# A minibinder against adenosylmethionine decarboxylase, swap by swap

## The starting design and its footprint

We begin with a 94-residue minibinder and its target, adenosylmethionine decarboxylase from Zavarzinia, or possibly one domain of it. Every structure and outcome here was predicted by a model, and none was checked by experiment.

The target: MNDQFRPSLHLLADFWDGGPLDDVALMERALVEATAACGARLLHLKLHDFGAGGGITGFALLAESHISAHSWPELGLLAVDVFVCGQSEADKALAVFRRLYRPARESVIRALRGMDPA

The starting binder: GHPHRKLSRADRERLERELDEAIKEDDEAMIEMGFRLLDVAQEIERGGENADKDDARFVLRLLEKGIREHPDPEAPPMTVFRYVAERLRRVLRR

Predicted complex (target, then binder):
């Protein structure tokens, strides 16, 4: 009876006009550093560079969650998903992307997951 | 290409000093050192089947030293160090 499930926080962030959005090494750093910042255990990291201005998709598989990012250099868009346990941990992870990419504008949606509707 | 530049004695000594300085400074410096070592690991990995395993062992020892000497095994820089160390262990298993 001791281990209560806590709802997880899902941050859905659109970062506009930051950069560089075609730099695989920057996205690798952002995903690893965001994982470190939120104290999560990294199980697997996969990045795919579409090349020729096509952007990058990255996914960090974490022990109980994930962090992902997708870039569209032609739009100036970086879309970041942070799905982790604990609200302050999610904010710490998102802050890494904000610091490294320095977007000019952002919008963030915050969704609680695992809220029992009954 | 396949051949990559081997770490000189001077390169190795510089990396050791940079790690020792980061350990004494703070976690942000340790995170930056971790990404510095990731850059070196990536260069080694570019050798593919010809990757220099002595360089890989050297860099892995630096990462292991950083992990061993940090007072908190759960601190953020340790995530970076463990990530890089695992990449180098894959090189050594080839």

The binder met the target with its second and fourth helices. On the second, E32 formed a salt bridge with target R29, F35 lay across target R29, V32 and E33, and Q42 hydrogen-bonded to target E28. On the fourth, P76 and T79 rested on target A36, V80 rested on target V32, and Y83 and R87 both reached target E28.

Each trial changed the binder and was compared with the baseline, the best design up to that point.

## The two contact helices

Let's start with V80Y, which replaced the valine lying against target V32. Engineered into the baseline, the swap greatly loosened predicted binding. The model could no longer place the binder reliably, perhaps because a tyrosine ring was too big for this close hydrophobic contact.

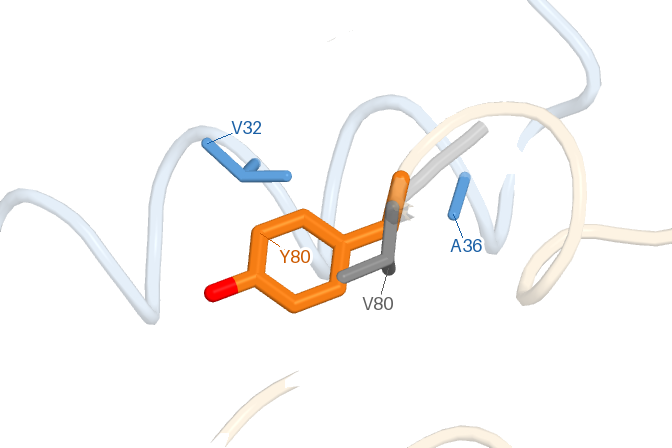
V80Y laid onto the earlier pose near target V32 and A36, with the old side chain gray, the new one orange and target residues blue. These views use one predicted model apiece and draw its polar contacts as dashes; the text goes by what most predictions agree on, which may be fewer bonds.

The next trial was F35K+T79V. The phenylalanine had covered target R29, V32 and E33, and the threonine had touched target A36. When the pair was introduced, the modelled complex was much weaker, and its arrangement was uncertain. Lysine may have been repelled by target R29, or valine may have missed threonine's hydroxyl; we can't separate the two.

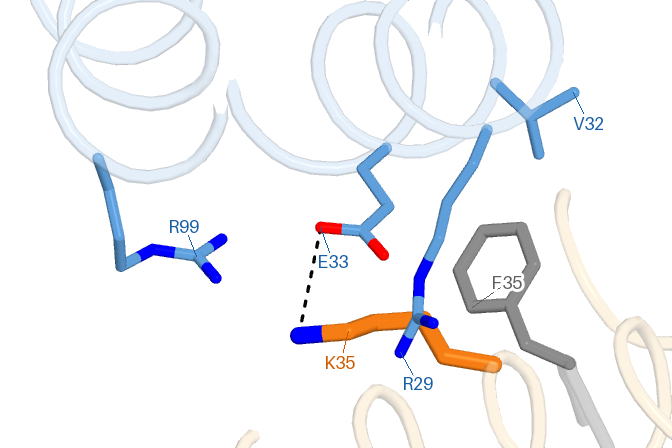
F35K beside target R29, V32, E33 and R99.

E32Y+T79I replaced the glutamate paired with target R29 and, again, the threonine on target A36. Versus the baseline, it was predicted to bind far worse, and no dependable pose emerged. Losing the charge pair or adding bulk at 79 could each have been responsible.

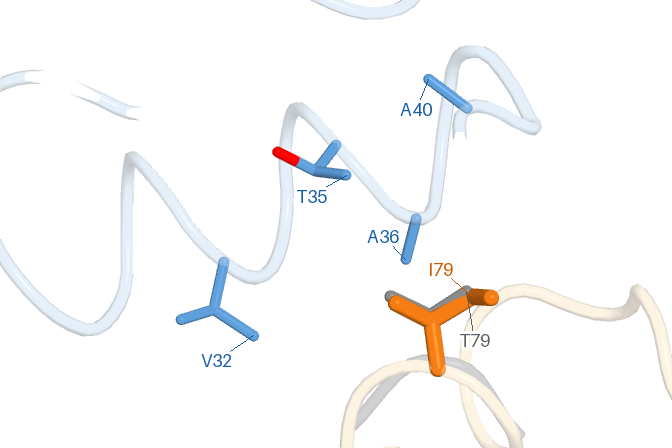
T79I laid onto the earlier pose near target V32, T35, A36 and A40.

Now take Y83L. The tyrosine had hydrogen-bonded to target E28 while leaning on that residue and on target V32, L42 and L45. Predicted binding got much worse, and the binder found no clear seat. Leucine lacks both the hydroxyl and the broad ring, so it probably could do neither job.

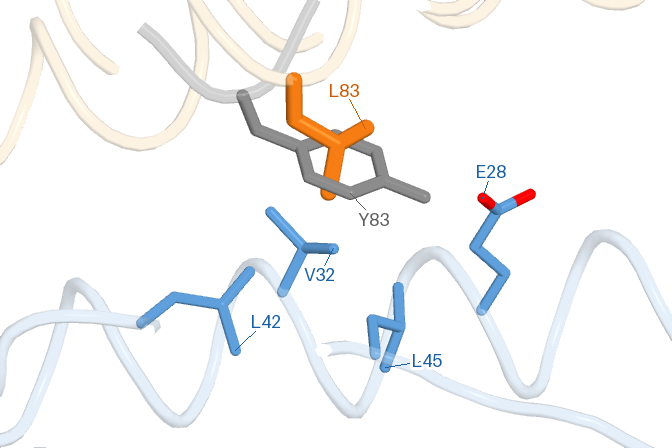
Y83L among target E28, V32, L42 and L45.

P76L changed the proline resting on target A36. The model flagged a possible large loss of affinity and offered no trustworthy pose. Leucine may have crowded the alanine, or the binder may have needed proline's rigid backbone there.

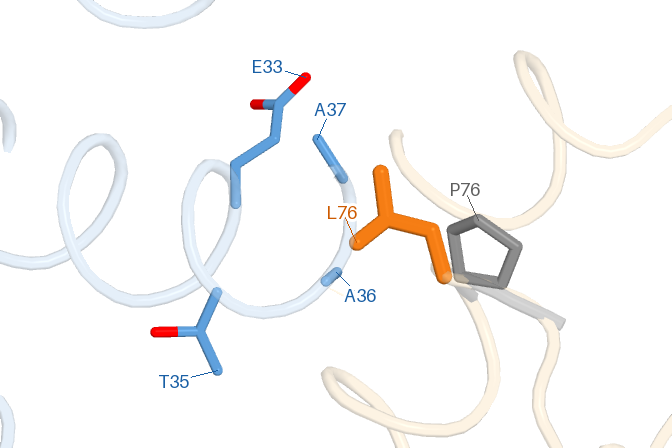
P76L laid onto the earlier pose near target E33, T35, A36 and A37.

R82E reversed a charge on the fourth helix, where the arginine had no lasting contact with the target. With it introduced, predicted affinity held about steady. The glutamate made no lasting contact either, which probably explains the indifference. The baseline was still the starting design.

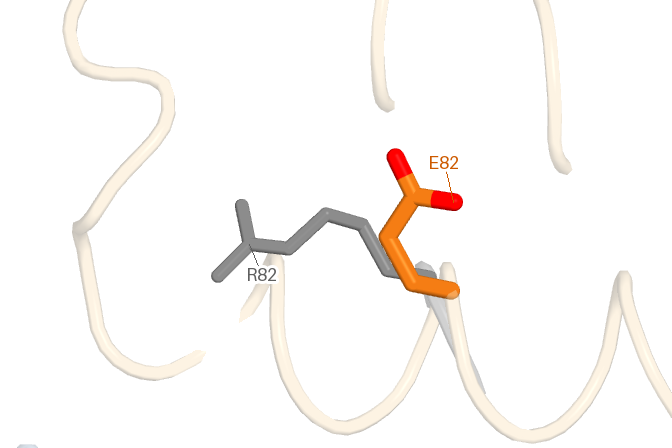
R82E, with no target residue close enough to draw.

## Position 35 and the loops

F35D put a short acid in place of the ring over target R29, V32 and E33. Built into the baseline, it loosened predicted binding and left the pose in doubt. You might expect aspartate to pair with target R29, but it would also have faced the like charge of E33 and the nonpolar V32, a likely mismatch.

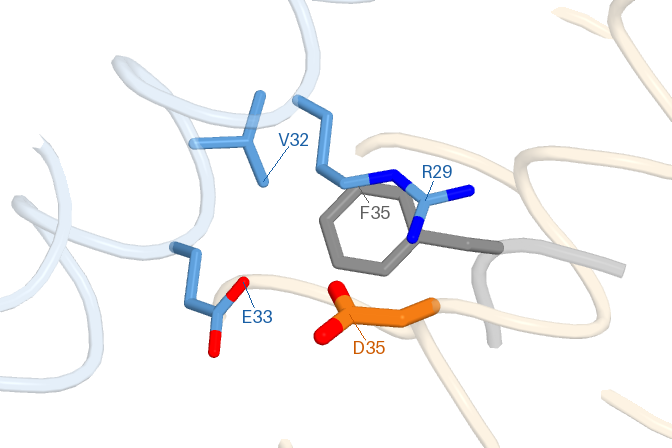
F35D beside target R29, V32 and E33.

R5K changed a loop arginine that made no regular contact with the target. When it was introduced, the modelled complex was tighter. The lysine made no regular contact either, so the interface doesn't explain the gain. R5K went into the baseline.

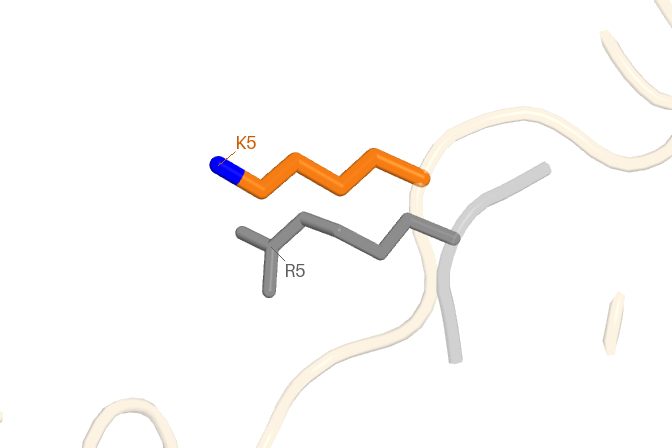
R5K, with no target residue close enough to draw.

Then came F35I+E74D, combining that same phenylalanine over target R29, V32 and E33 with a loop glutamate that had no consistent target contact. Versus the baseline, the pair was predicted to bind far better, and both swaps were carried forward.

I35 touched target R29 and E33, while D74 also lacked a consistent contact. Binder I31 now reached target A36, L38 met target R29, and Q42 hydrogen-bonded to the backbone of target A25, although binder E32 lost its salt bridge to target R29. A smaller side chain at 35 may have let the helix settle closer, but neither swap was tried alone, so the credit belongs to the pair.

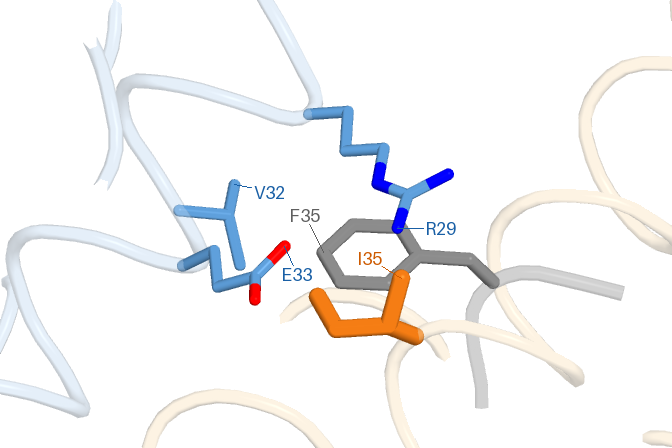
F35I beside target R29, V32 and E33.

## Along the target helix, from A25 to the loop beyond A36

P76L was tried on this new baseline, where the proline touched target G39 as well as A36. Predicted binding again got much worse, with no reliable placement. The same result in both backgrounds suggested that proline's compact, rigid shape suited this spot.

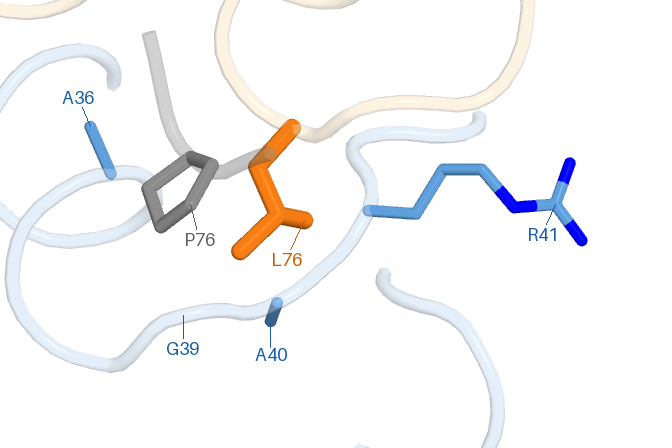
P76L near target A36, G39, A40 and R41.

Q42W replaced a glutamine that lay against target A25 and hydrogen-bonded to its backbone and to target E28. The prediction flagged a possible steep drop in affinity, and the pose became uncertain. A large, stiff indole probably couldn't reproduce the bonds made by a slender amide.

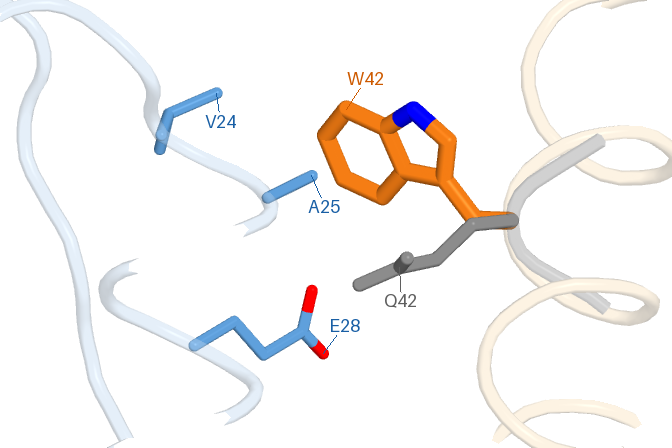
Q42W near target V24, A25 and E28.

L38A trimmed the leucine that pressed against target R29 and V32. With it introduced, computed affinity fell sharply, and the model couldn't settle on a complex. Alanine was presumably too short to cover the valine and the nonpolar stem of the arginine.

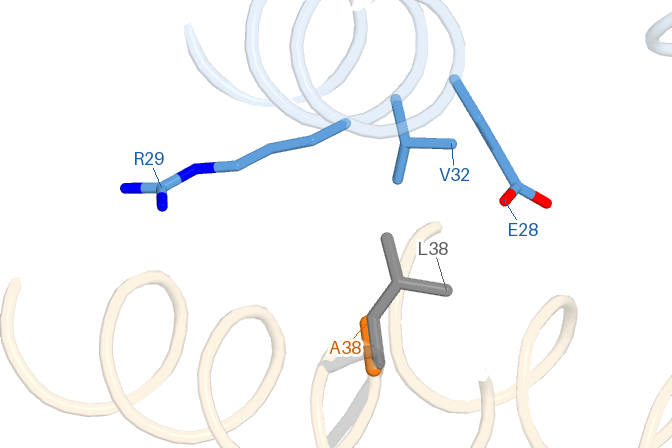
L38A laid onto the earlier pose near target E28, R29 and V32.

I35R+Q42W changed the isoleucine on target R29 and E33 along with the glutamine bonded to target A25 and E28. Engineered into the baseline, the pair greatly loosened predicted binding, again without a credible pose. Q42W had done that by itself, so we learned little about arginine at 35.

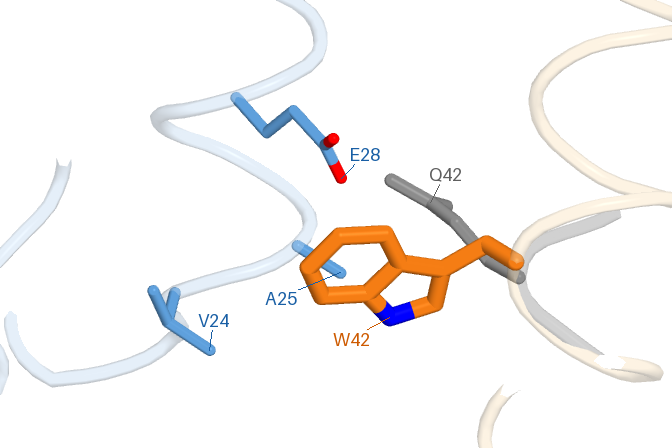
Q42W laid onto the earlier pose near target V24, A25 and E28.

T79S removed a methyl group from the threonine, which in this baseline touched target A36 and hydrogen-bonded to the backbone of target L42. When it was introduced, the modelled complex was much weaker.

Serine kept the hydrogen bond and leaned on target L42, and binder I35 picked up target V32. However, both position 79 and binder P76 lost touch with target A36. The methyl may have helped seat this end of the helix on that alanine.

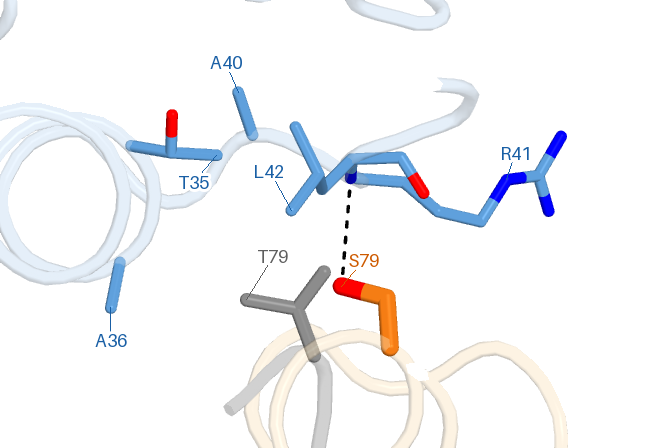
T79S near target T35, A36, A40, R41 and L42.

## The patch around target V32 and E33

I35G removed the side chain lying on target R29 and E33 altogether. Versus the baseline, it was predicted to bind better, and it was carried forward.

The glycine backbone hydrogen-bonded to target R29. Binder I31 reached target E33, and binder E32 lay against target R99 in a new salt bridge. In exchange, binder P76 left target A36 and G39, and T79 lost its bond to the backbone of target L42. Position 35 apparently didn't need bulk, and clearing it may have let the second helix move in.

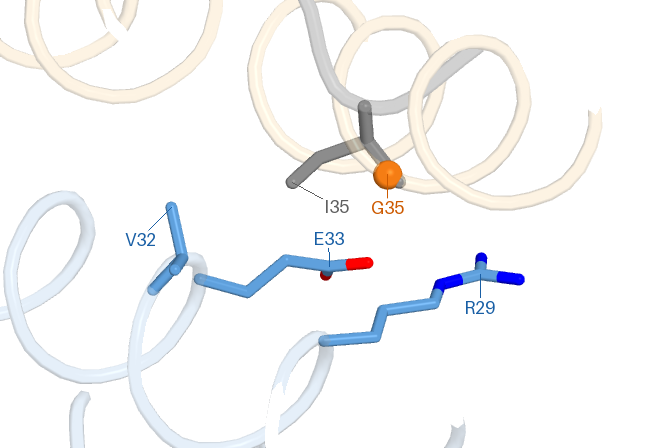
I35G beside target R29, V32 and E33.

Now for I31V, which shortened the isoleucine touching target E33 and A36. Here predicted binding got worse. Valine kept the same partners, so the contacts don't account for the loss, though it may have filled the space less fully.

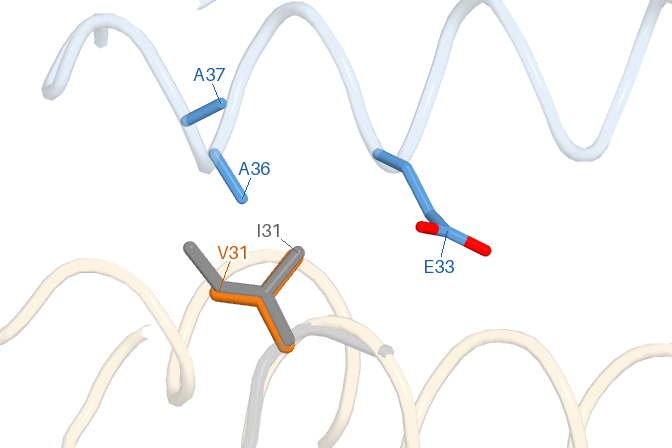
I31V near target E33, A36 and A37.

I31F enlarged that same residue against target E33 and A36. The model flagged a possible large affinity loss. The ring still touched both, but binder E32 no longer lay against target R99, G35 lost its hydrogen bond to target R29, and L38 came off target E28. The extra bulk probably propped the helix away.

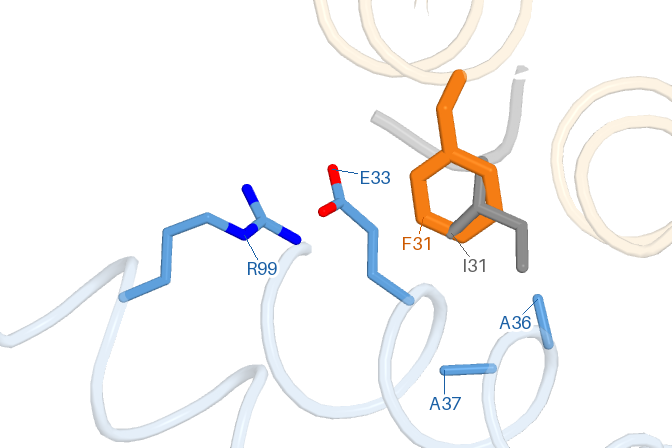
I31F near target E33, A36, A37 and R99.

V80I added a carbon to the valine on target V32. With it introduced, predicted affinity held roughly steady. Isoleucine also reached target E33 and A36, binder P76 regained target G39, and T79 hydrogen-bonded to the backbone of target A40. There seemed to be room for an isoleucine, unlike the earlier tyrosine, but the added contacts brought no clear benefit, and the baseline kept its valine.

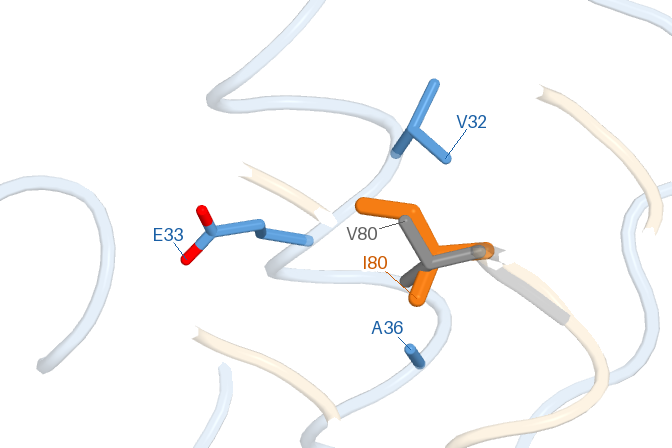
V80I near target V32, E33 and A36.

## The whole interface

The best design overall came from the I35G trial and differed from the start by R5K+F35G+E74D. It was predicted to bind far better than the starting design, and the model placed its interface with confidence.

The final binder: GHPHKKLSRADRERLERELDEAIKEDDEAMIEMGGRLLDVAQEIERGGENADKDDARFVLRLLEKGIREHPDPDAPPMTVFRYVAERLRRVLRR

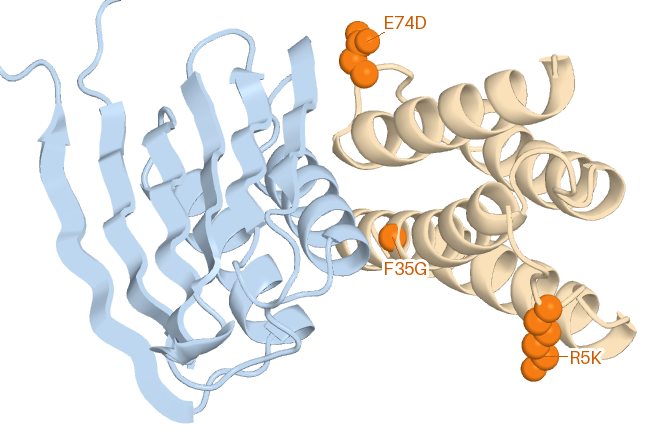
The whole final complex, with the target pale blue, the binder pale orange and side chains that differ from the start as orange spheres.

So what did this target want? On the binder's second helix, the predictions favored medium-sized aliphatic residues around a very small one: isoleucine at 31 against target E33 and A36, leucine at 38 across target E28, R29 and V32, and glycine at 35, whose backbone bonded to target R29. They favored glutamine at 42 for its hydrogen bonds to target A25 and E28.

On the fourth helix, they favored proline at 76, threonine at 79 against target A36, valine or isoleucine at 80 against target V32, and tyrosine at 83, joining target E28 to the hydrophobic patch of V32, L42 and L45. Salt bridges from binder E32, D39 and R87 to target R99, R29 and E28, respectively, completed the modelled interface, though none was tested alone.

The predictions disfavored aromatic rings at binder positions 31, 42 and 80, aspartate at 35, leucine at 76 or 83, and trimming the side chains at 31, 38 or 79.